Designing a minibinder for very short patch repair endonuclease

The target is a bacterial very short patch repair endonuclease.

Target sequence: MSRVRSADTVPEIAFRRALWAIGLRYRVRARLPGTPDLAFPKLRLTIFVDGCFWHACPRHYGEPKSNVGFWRTKIAANRERDRRVNRELRKLGWRVVRIWEHELRENLPGAVARIRQLLTRAAAT

Starting binder: EEEEEEEEDEEEEDEEMRKQLVMYAKQMKKMAKQLPDSDKKKKKEFDELLKEFETAMKNNDDIETLIKKFGKALRVLLEMIEEAESQ

Computed backbone of the complex, before any changes:
Amino acid sequence: MSRVRSADTVPEIAFRRALWAIGLRYRVRARLPGTPDLAFPKLRLTIFVDGCFWHACPRHYGEPKSNVGFWRTKIAANRERDRRVNRELRKLGWRVVRIWEHELRENLPGAVARIRQLLTRAAAT
Amino acid sequence: EEEEEEEEDEEEEDEEMRKQLVMYAKQMKKMAKQLPDSDKKKKKEFDELLKEFETAMKNNDDIETLIKKFGKALRVLLEMIEEAESQ
């Protein structure tokens, strides 16, 4: 039925709300390669929030106990797709930031500070 | 049918958001303690705003109110961080 819940996790929602609350104005669902979770068009910055399992987060990914080769192949394909998307966005003049979902759970204020700093630097150029 | 499923999903998301906001308040306090105390006015403002947020949590205020108060405290914390980094 509805699949929006699996795409937008609570930490991702909190991250968006925190950015908005401190005055940063992003767009969601911008028509760009890879469909970034957030975009700042005037500063050409894209943000992806990567789930720890699907993107093989080094800290939180537990290797499955069965079909190890199958899962390693799937995760490698996801990583290669991420690299291609990053290259394509950069060729179009966009900056790409990838943030792990666990980073949002563990240090939301730090993640927001990082984005604010990147946007400040981009505006100075 | 679809409204019932969405209502259950929204209730679960609200409950998870409240848990996350509790953790985020702890994160903000920890970061503030680690900063040099170079601006007493901002530190007092942050403490007051965080207390307002914590009171709203204790009173079970709605999610929009909680997020708004959280954002006010966060904005001041970020200003404190920037000041500390610039010396």

All structures and outcomes here come from computation rather than measurement.

In the first trial, binder M28, on helix 1, rests against target P109. Would M28L make the binder better?

Result: Probably, yes; predicted binding improves, and M28L is kept. Leucine still meets P109, and binder Q20 gains contact with target R105, including a backbone hydrogen bond. The less flexible leucine may sit more snugly against the proline ring.

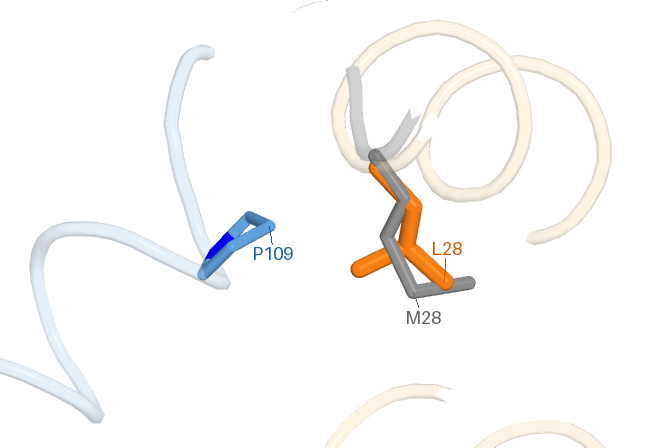
M28L beside target P109, with the old side chain gray, the new one orange and target residues blue. Here and below, any dashes link polar atoms that lie close in one sampled model; the discussion ignores those that don't recur across predictions.

Binder R75 touches target I22, D9 and E64 graze target R3 and R17 respectively, and I81 has no lasting contact. How does a variant with D9E, E64Y, R75A and I81S compare with the best design so far?

Result: It falls short in predicted affinity and is dropped. Y64 lies against R17 and A75 still reaches I22, while E9 and S81 make no lasting contact. No single mutation can be blamed.

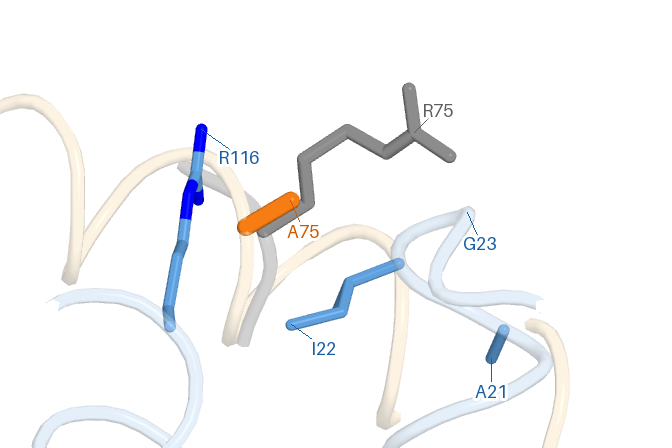
R75A near target A21, I22 and R116.

Binder M17 spans target V10, I13 and A14. Suppose M17V were present: would the binder be poorer?

Result: Yes, far poorer in the prediction. Valine retains only I13, and the binder shifts: Q20 moves toward target V10 and A14, and both Q20 and Y24 lose target R105. Valine is probably too short to cover this nonpolar patch.

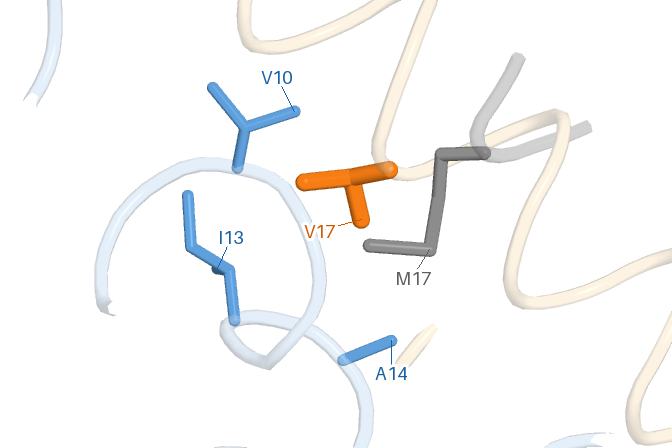
M17V with target V10, I13 and A14.

Binder E2 only brushes target S2. Would E2R tighten or loosen the grip?

Result: Likely neither, so E2 stays. The arginine finds no steady partner, suggesting that charge matters little here.

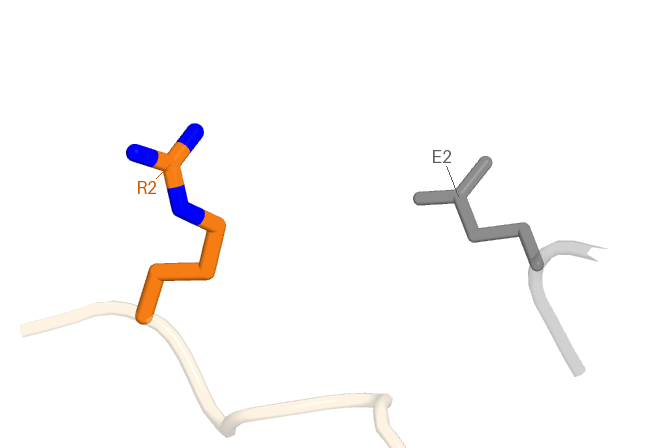
E2R, with the old binder overlaid on the new pose.

Binder L28 meets target P109, which L77 grazes. L74 touches target I22, P109 and V112, and L78 touches target I22, A113 and R116. Is a variant with L28Y, L74V, L77F and L78Q likely to gain or lose affinity?

Result: It is predicted to lose a great deal, and it cannot be placed reliably on the target. Changing the size or polarity of these leucines together may spoil a close nonpolar fit.

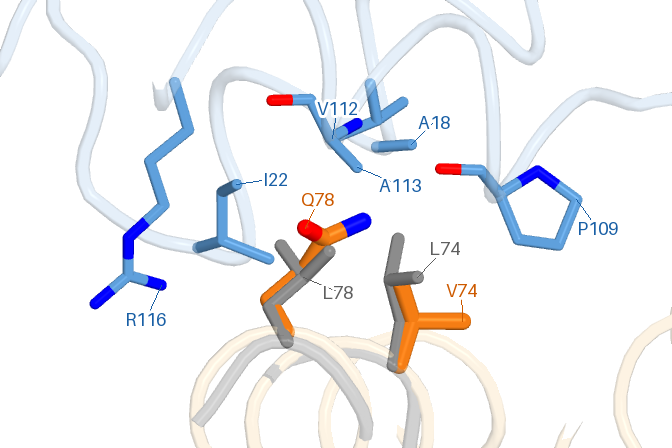
L78Q and L74V overlaid on the earlier pose, near target I22, P109, V112, A113 and R116.

Binder I67, on helix 3, leans on target R17. Does I67L make it bind better?

Result: Yes, predicted binding goes up, and I67L is carried forward. Leucine touches the same arginine, so the contacts do not explain the gain. Its greater preference for helices may help.

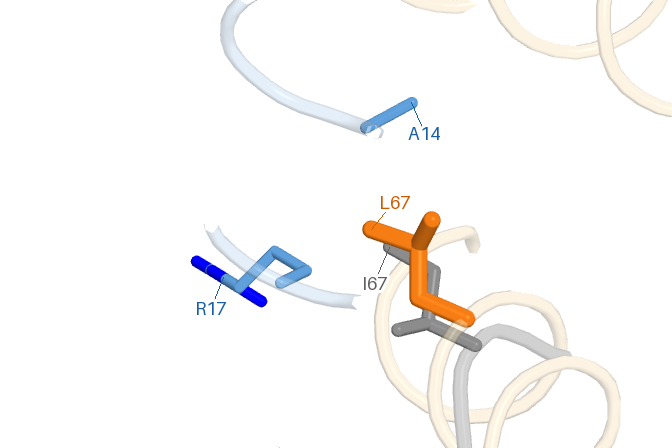
I67L beside target A14 and R17.

Binder E13 skims target S6 and V10. Would E13F make the binder better?

Result: Probably not; predicted binding looks unchanged, and E13 stays. The ring settles against target V10 and I13, but added contact does not always bring a benefit.

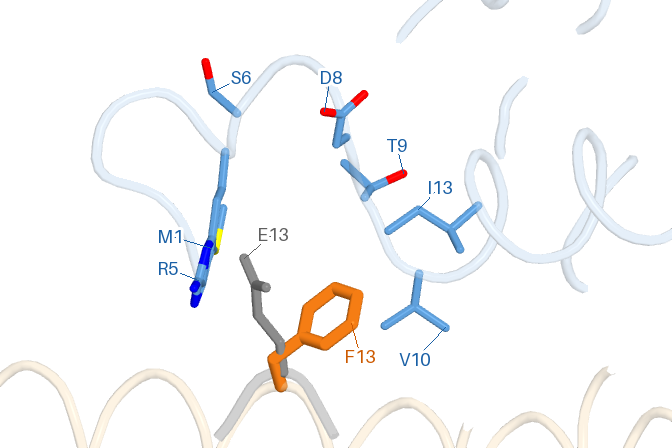
E13F near target S6, V10 and I13.

Binder E10 lies against target R3. How does E10W compare with the best design so far?

Result: It matches closely in predicted affinity and is not kept. Tryptophan makes no lasting contact, so the R3 contact appears dispensable.

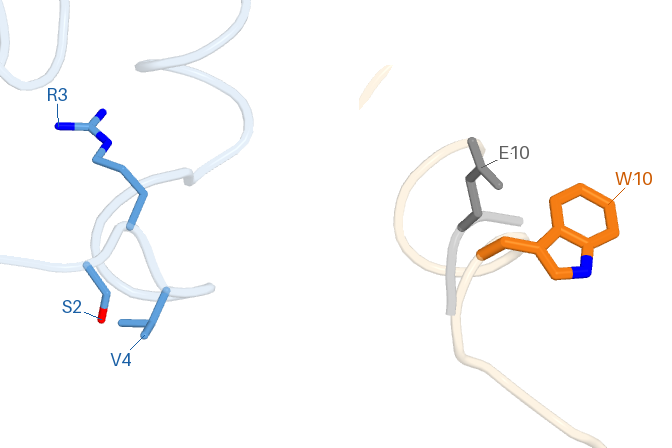
E10W near target S2, R3 and V4.

Binder F70 sits against target L108. Suppose F70R were present: would binding suffer?

Result: Yes, severely in the prediction, with no dependable bound arrangement. This mutation acts alone, and the likely cost is putting a charge where a ring met a nonpolar leucine.

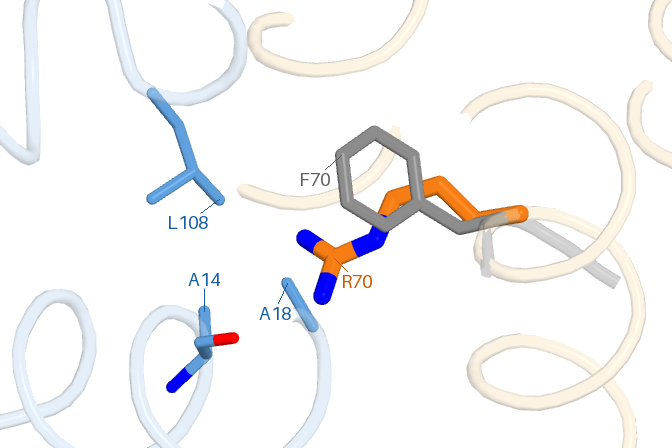
F70R overlaid on the earlier pose, near target A14, A18 and L108.

Binder Q20 touches target V10 and hydrogen-bonds to the target R105 backbone. Binder M31 meets target P109, E13 skims target S6 and V10, and D14 has no steady partner. Would E13F, D14N, Q20L and M31T together tighten or loosen the grip?

Result: Loosen it, by prediction, so the set is dropped. L20 touches target V10, P11 and R105 without the hydrogen bond, and T31 hardly reaches P109. Either loss could matter, despite F13 meeting target V10 and I13 and a new salt bridge from binder E16 to R105.

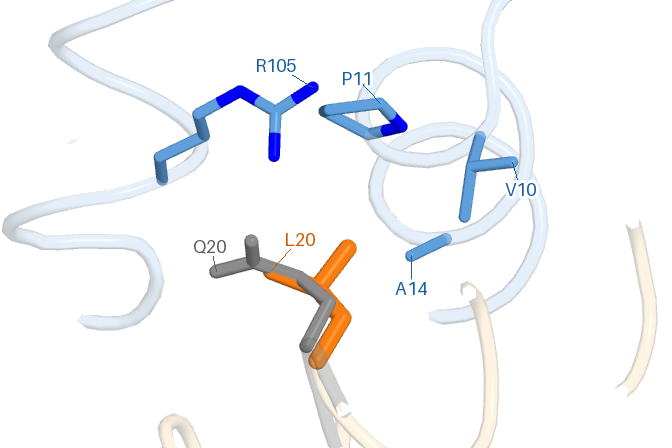
Q20L with target V10, P11, A14 and R105.

Binder G71 lies just within reach of target A21 and I22. Is G71Y likely to gain or lose affinity?

Result: It is expected to lose affinity. Tyrosine contacts target R17, A18 and A21, but binder L74 loses I22. The bulky ring may wedge helix 3 away from the target.

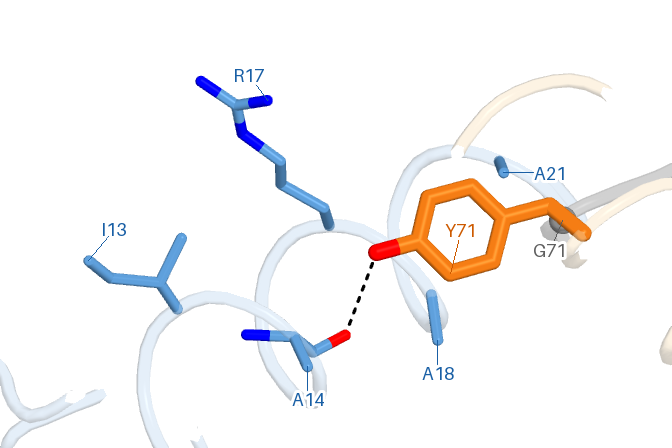
G71Y near target R17, A18 and A21.

Binder E10 still lies against target R3. Does E10D improve binding?

Result: No, predicted binding stays about the same, and E10 remains. The shorter acid loses R3 at no evident cost, as tryptophan did.

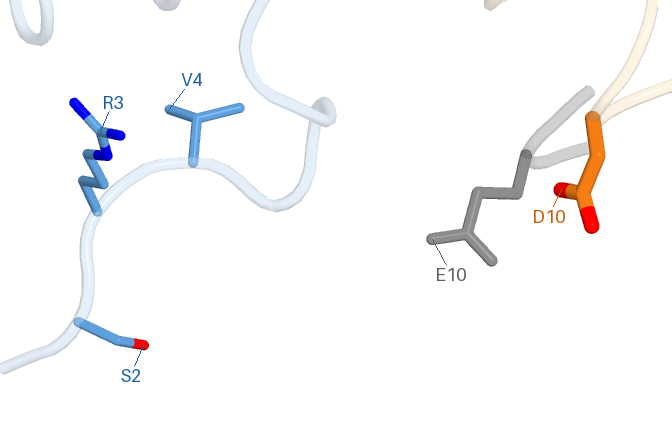
E10D near target S2, R3 and V4.

Binder Q27 hydrogen-bonds to the backbone of target R105, E106 and L108. Binder L74 meets target I22, P109 and V112, R75 meets target I22, and E10 meets target R3. Would E10R, Q27H, L74F and R75Y make the binder better?

Result: Probably not; predicted binding looks far worse, with no trustworthy placement. Histidine may fail to reproduce glutamine's hydrogen bonds, or the rings at 74 and 75 may crowd I22; the causes cannot be separated.

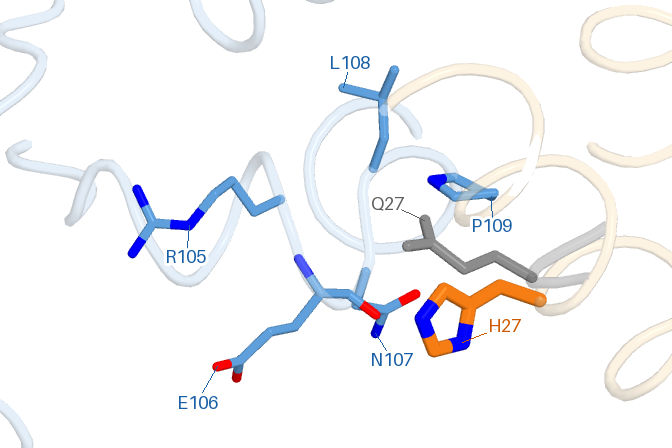
Q27H overlaid on the earlier pose, beside target R105 through P109.

Binder Y24 touches target A14, R105 and L108 and hydrogen-bonds to the target L104 backbone. Binder E64 forms a salt bridge with target R17, E16 meets target V10, and D9 has no lasting contact. How does a variant with D9W, E16Q, Y24R and E64L compare with the best design so far?

Result: It falls far short in the prediction, and how it would bind is unclear. Replacing the tyrosine with a charge among nonpolar residues is a plausible cause, though not an isolated one.

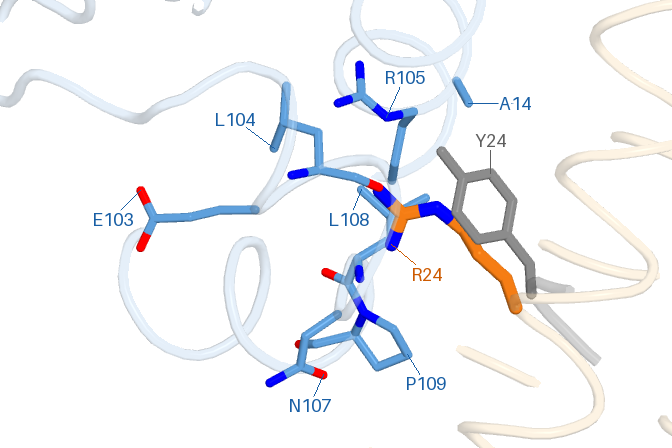
Y24R overlaid on the earlier pose, near target A14, L104, R105 and L108.

Binder Q20 contacts target V10 and R105, L67 meets target R17, R75 meets target I22, and A84 has no steady partner. Suppose Q20L, L67F, R75L and A84V were present: would the binder be poorer?

Result: No, it is predicted to be better, and all four are kept. L20 covers target V10 and P11, F67 reaches target A14 as well as R17, L75 retains I22, and V84 makes no lasting contact. Better nonpolar packing may outweigh the loss of the hydrogen bond to R105, binder E64's salt bridge and binder L78's contact with I22. No mutation earns the credit alone, and Q20L also appeared in a set that fared worse.

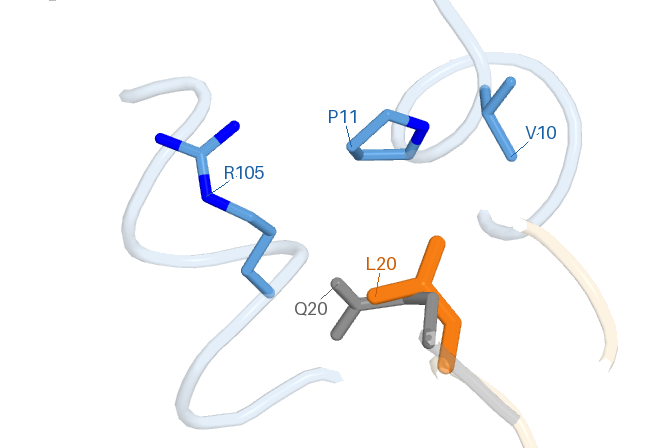
Q20L with target V10, P11 and R105.

Binder E1 has no lasting contact with the target. Would E1N tighten or loosen the grip?

Result: Likely neither, so it is not adopted. Asparagine finds no partner at this chain end either.

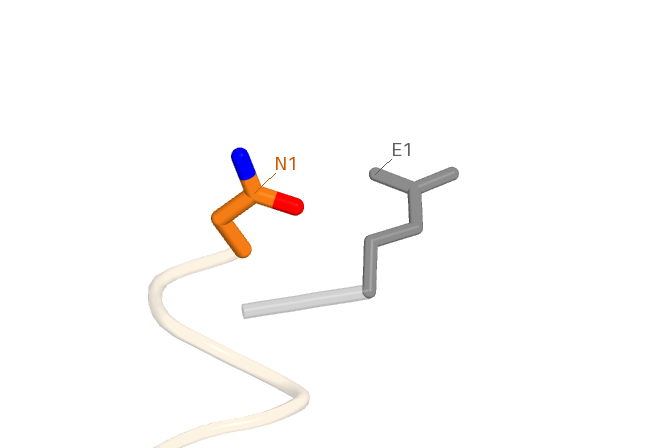
E1N, with the old binder overlaid on the new pose.

Binder E8, in helix 1, also lacks a steady target partner. Is E8P likely to gain or lose affinity?

Result: Predicted affinity holds, and E8 stays. Proline makes no lasting contact, and although it often breaks helices, this stretch may contribute too little for that to matter.

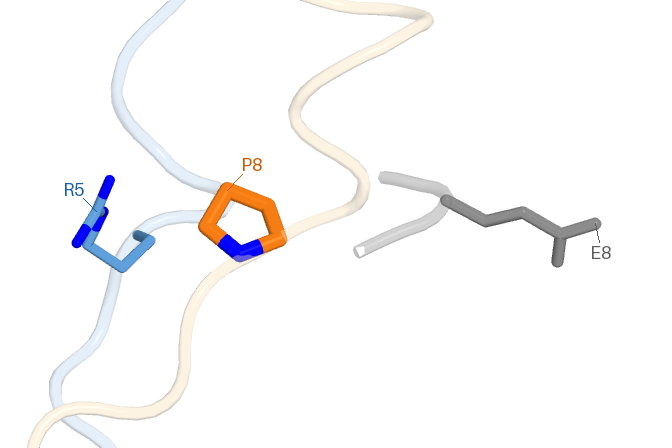
E8P near target R5, with the old binder overlaid on the new pose.

Binder F67 lies against target A14 and R17. Does F67Y improve binding?

Result: No, predicted binding is worse. Tyrosine keeps R17 but loses A14, and the return of binder E64's salt bridge does not compensate. The added hydroxyl may keep the ring from settling against the alanine.

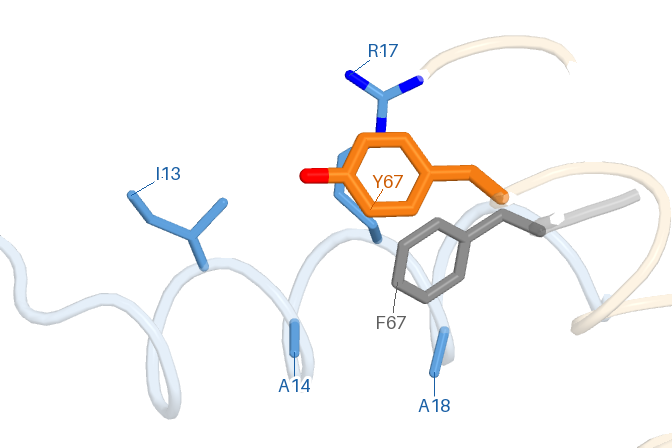
F67Y near target I13, A14, R17 and A18.

Binder Y24 touches target A14 and L108 and bonds to the target L104 backbone. Binder M31 meets target P109, F67 meets target A14 and R17, and L75 meets target I22. Would Y24L, M31Q, F67R and L75V make the binder better?

Result: Probably not; the prediction is far worse and yields no convincing complex. Losing both rings and placing a positive charge beside R17 could each contribute.

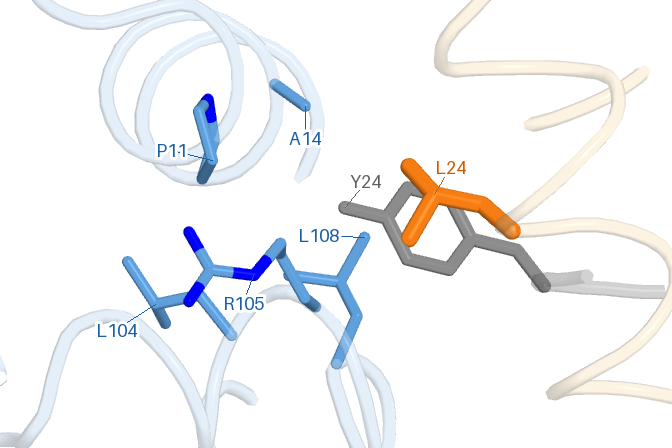
Y24L overlaid on the earlier pose, near target A14, L104 and L108.

The best design overall carries Q20L, M28L, I67F, R75L and A84V. It is predicted to bind far better than the start, with a confidently modelled interface.

Final binder: EEEEEEEEDEEEEDEEMRKLLVMYAKQLKKMAKQLPDSDKKKKKEFDELLKEFETAMKNNDDIETLFKKFGKALLVLLEMIEEVESQ

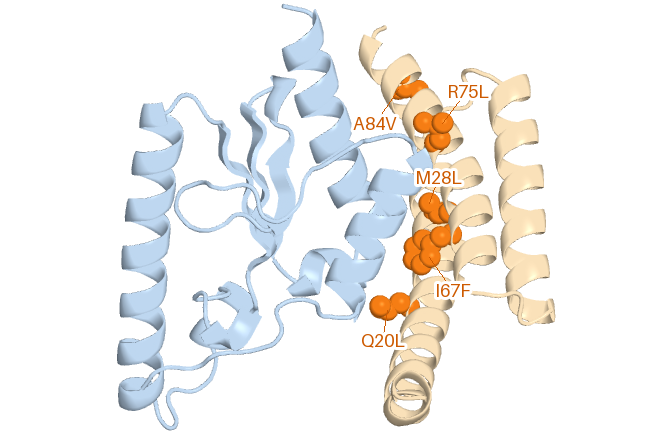
The final complex, with the target pale blue, the binder pale orange and the changed side chains as orange spheres.

Against this target, the predictions favor a largely nonpolar face formed by binder helices 1 and 3. Single mutations support a long side chain at 17 over target V10, I13 and A14, leucine at 28 against target P109, and phenylalanine at 70 against target L108. Position 67 suits leucine or phenylalanine beside target R17, and 71 seems best left small.

Other preferences rest on contacts and combined mutations. Binder L20 covers target V10 and P11, M31 meets target P109, and leucines at 74, 75 and 78 line the patch around target I22, V112 and A113. Y24 and Q27 supply hydrogen bonds to the target backbone between L104 and L108. Binder E82 and E85 pair with target R116 and Q117, but were never varied.

The predictions argue against valine at 17, arginine at 70, tyrosine at 67 or 71, and sets of mutations that disturb Y24, Q27 or L74. The changes tried singly at binder positions 1, 2, 8, 10 and 13 offer no predicted gain.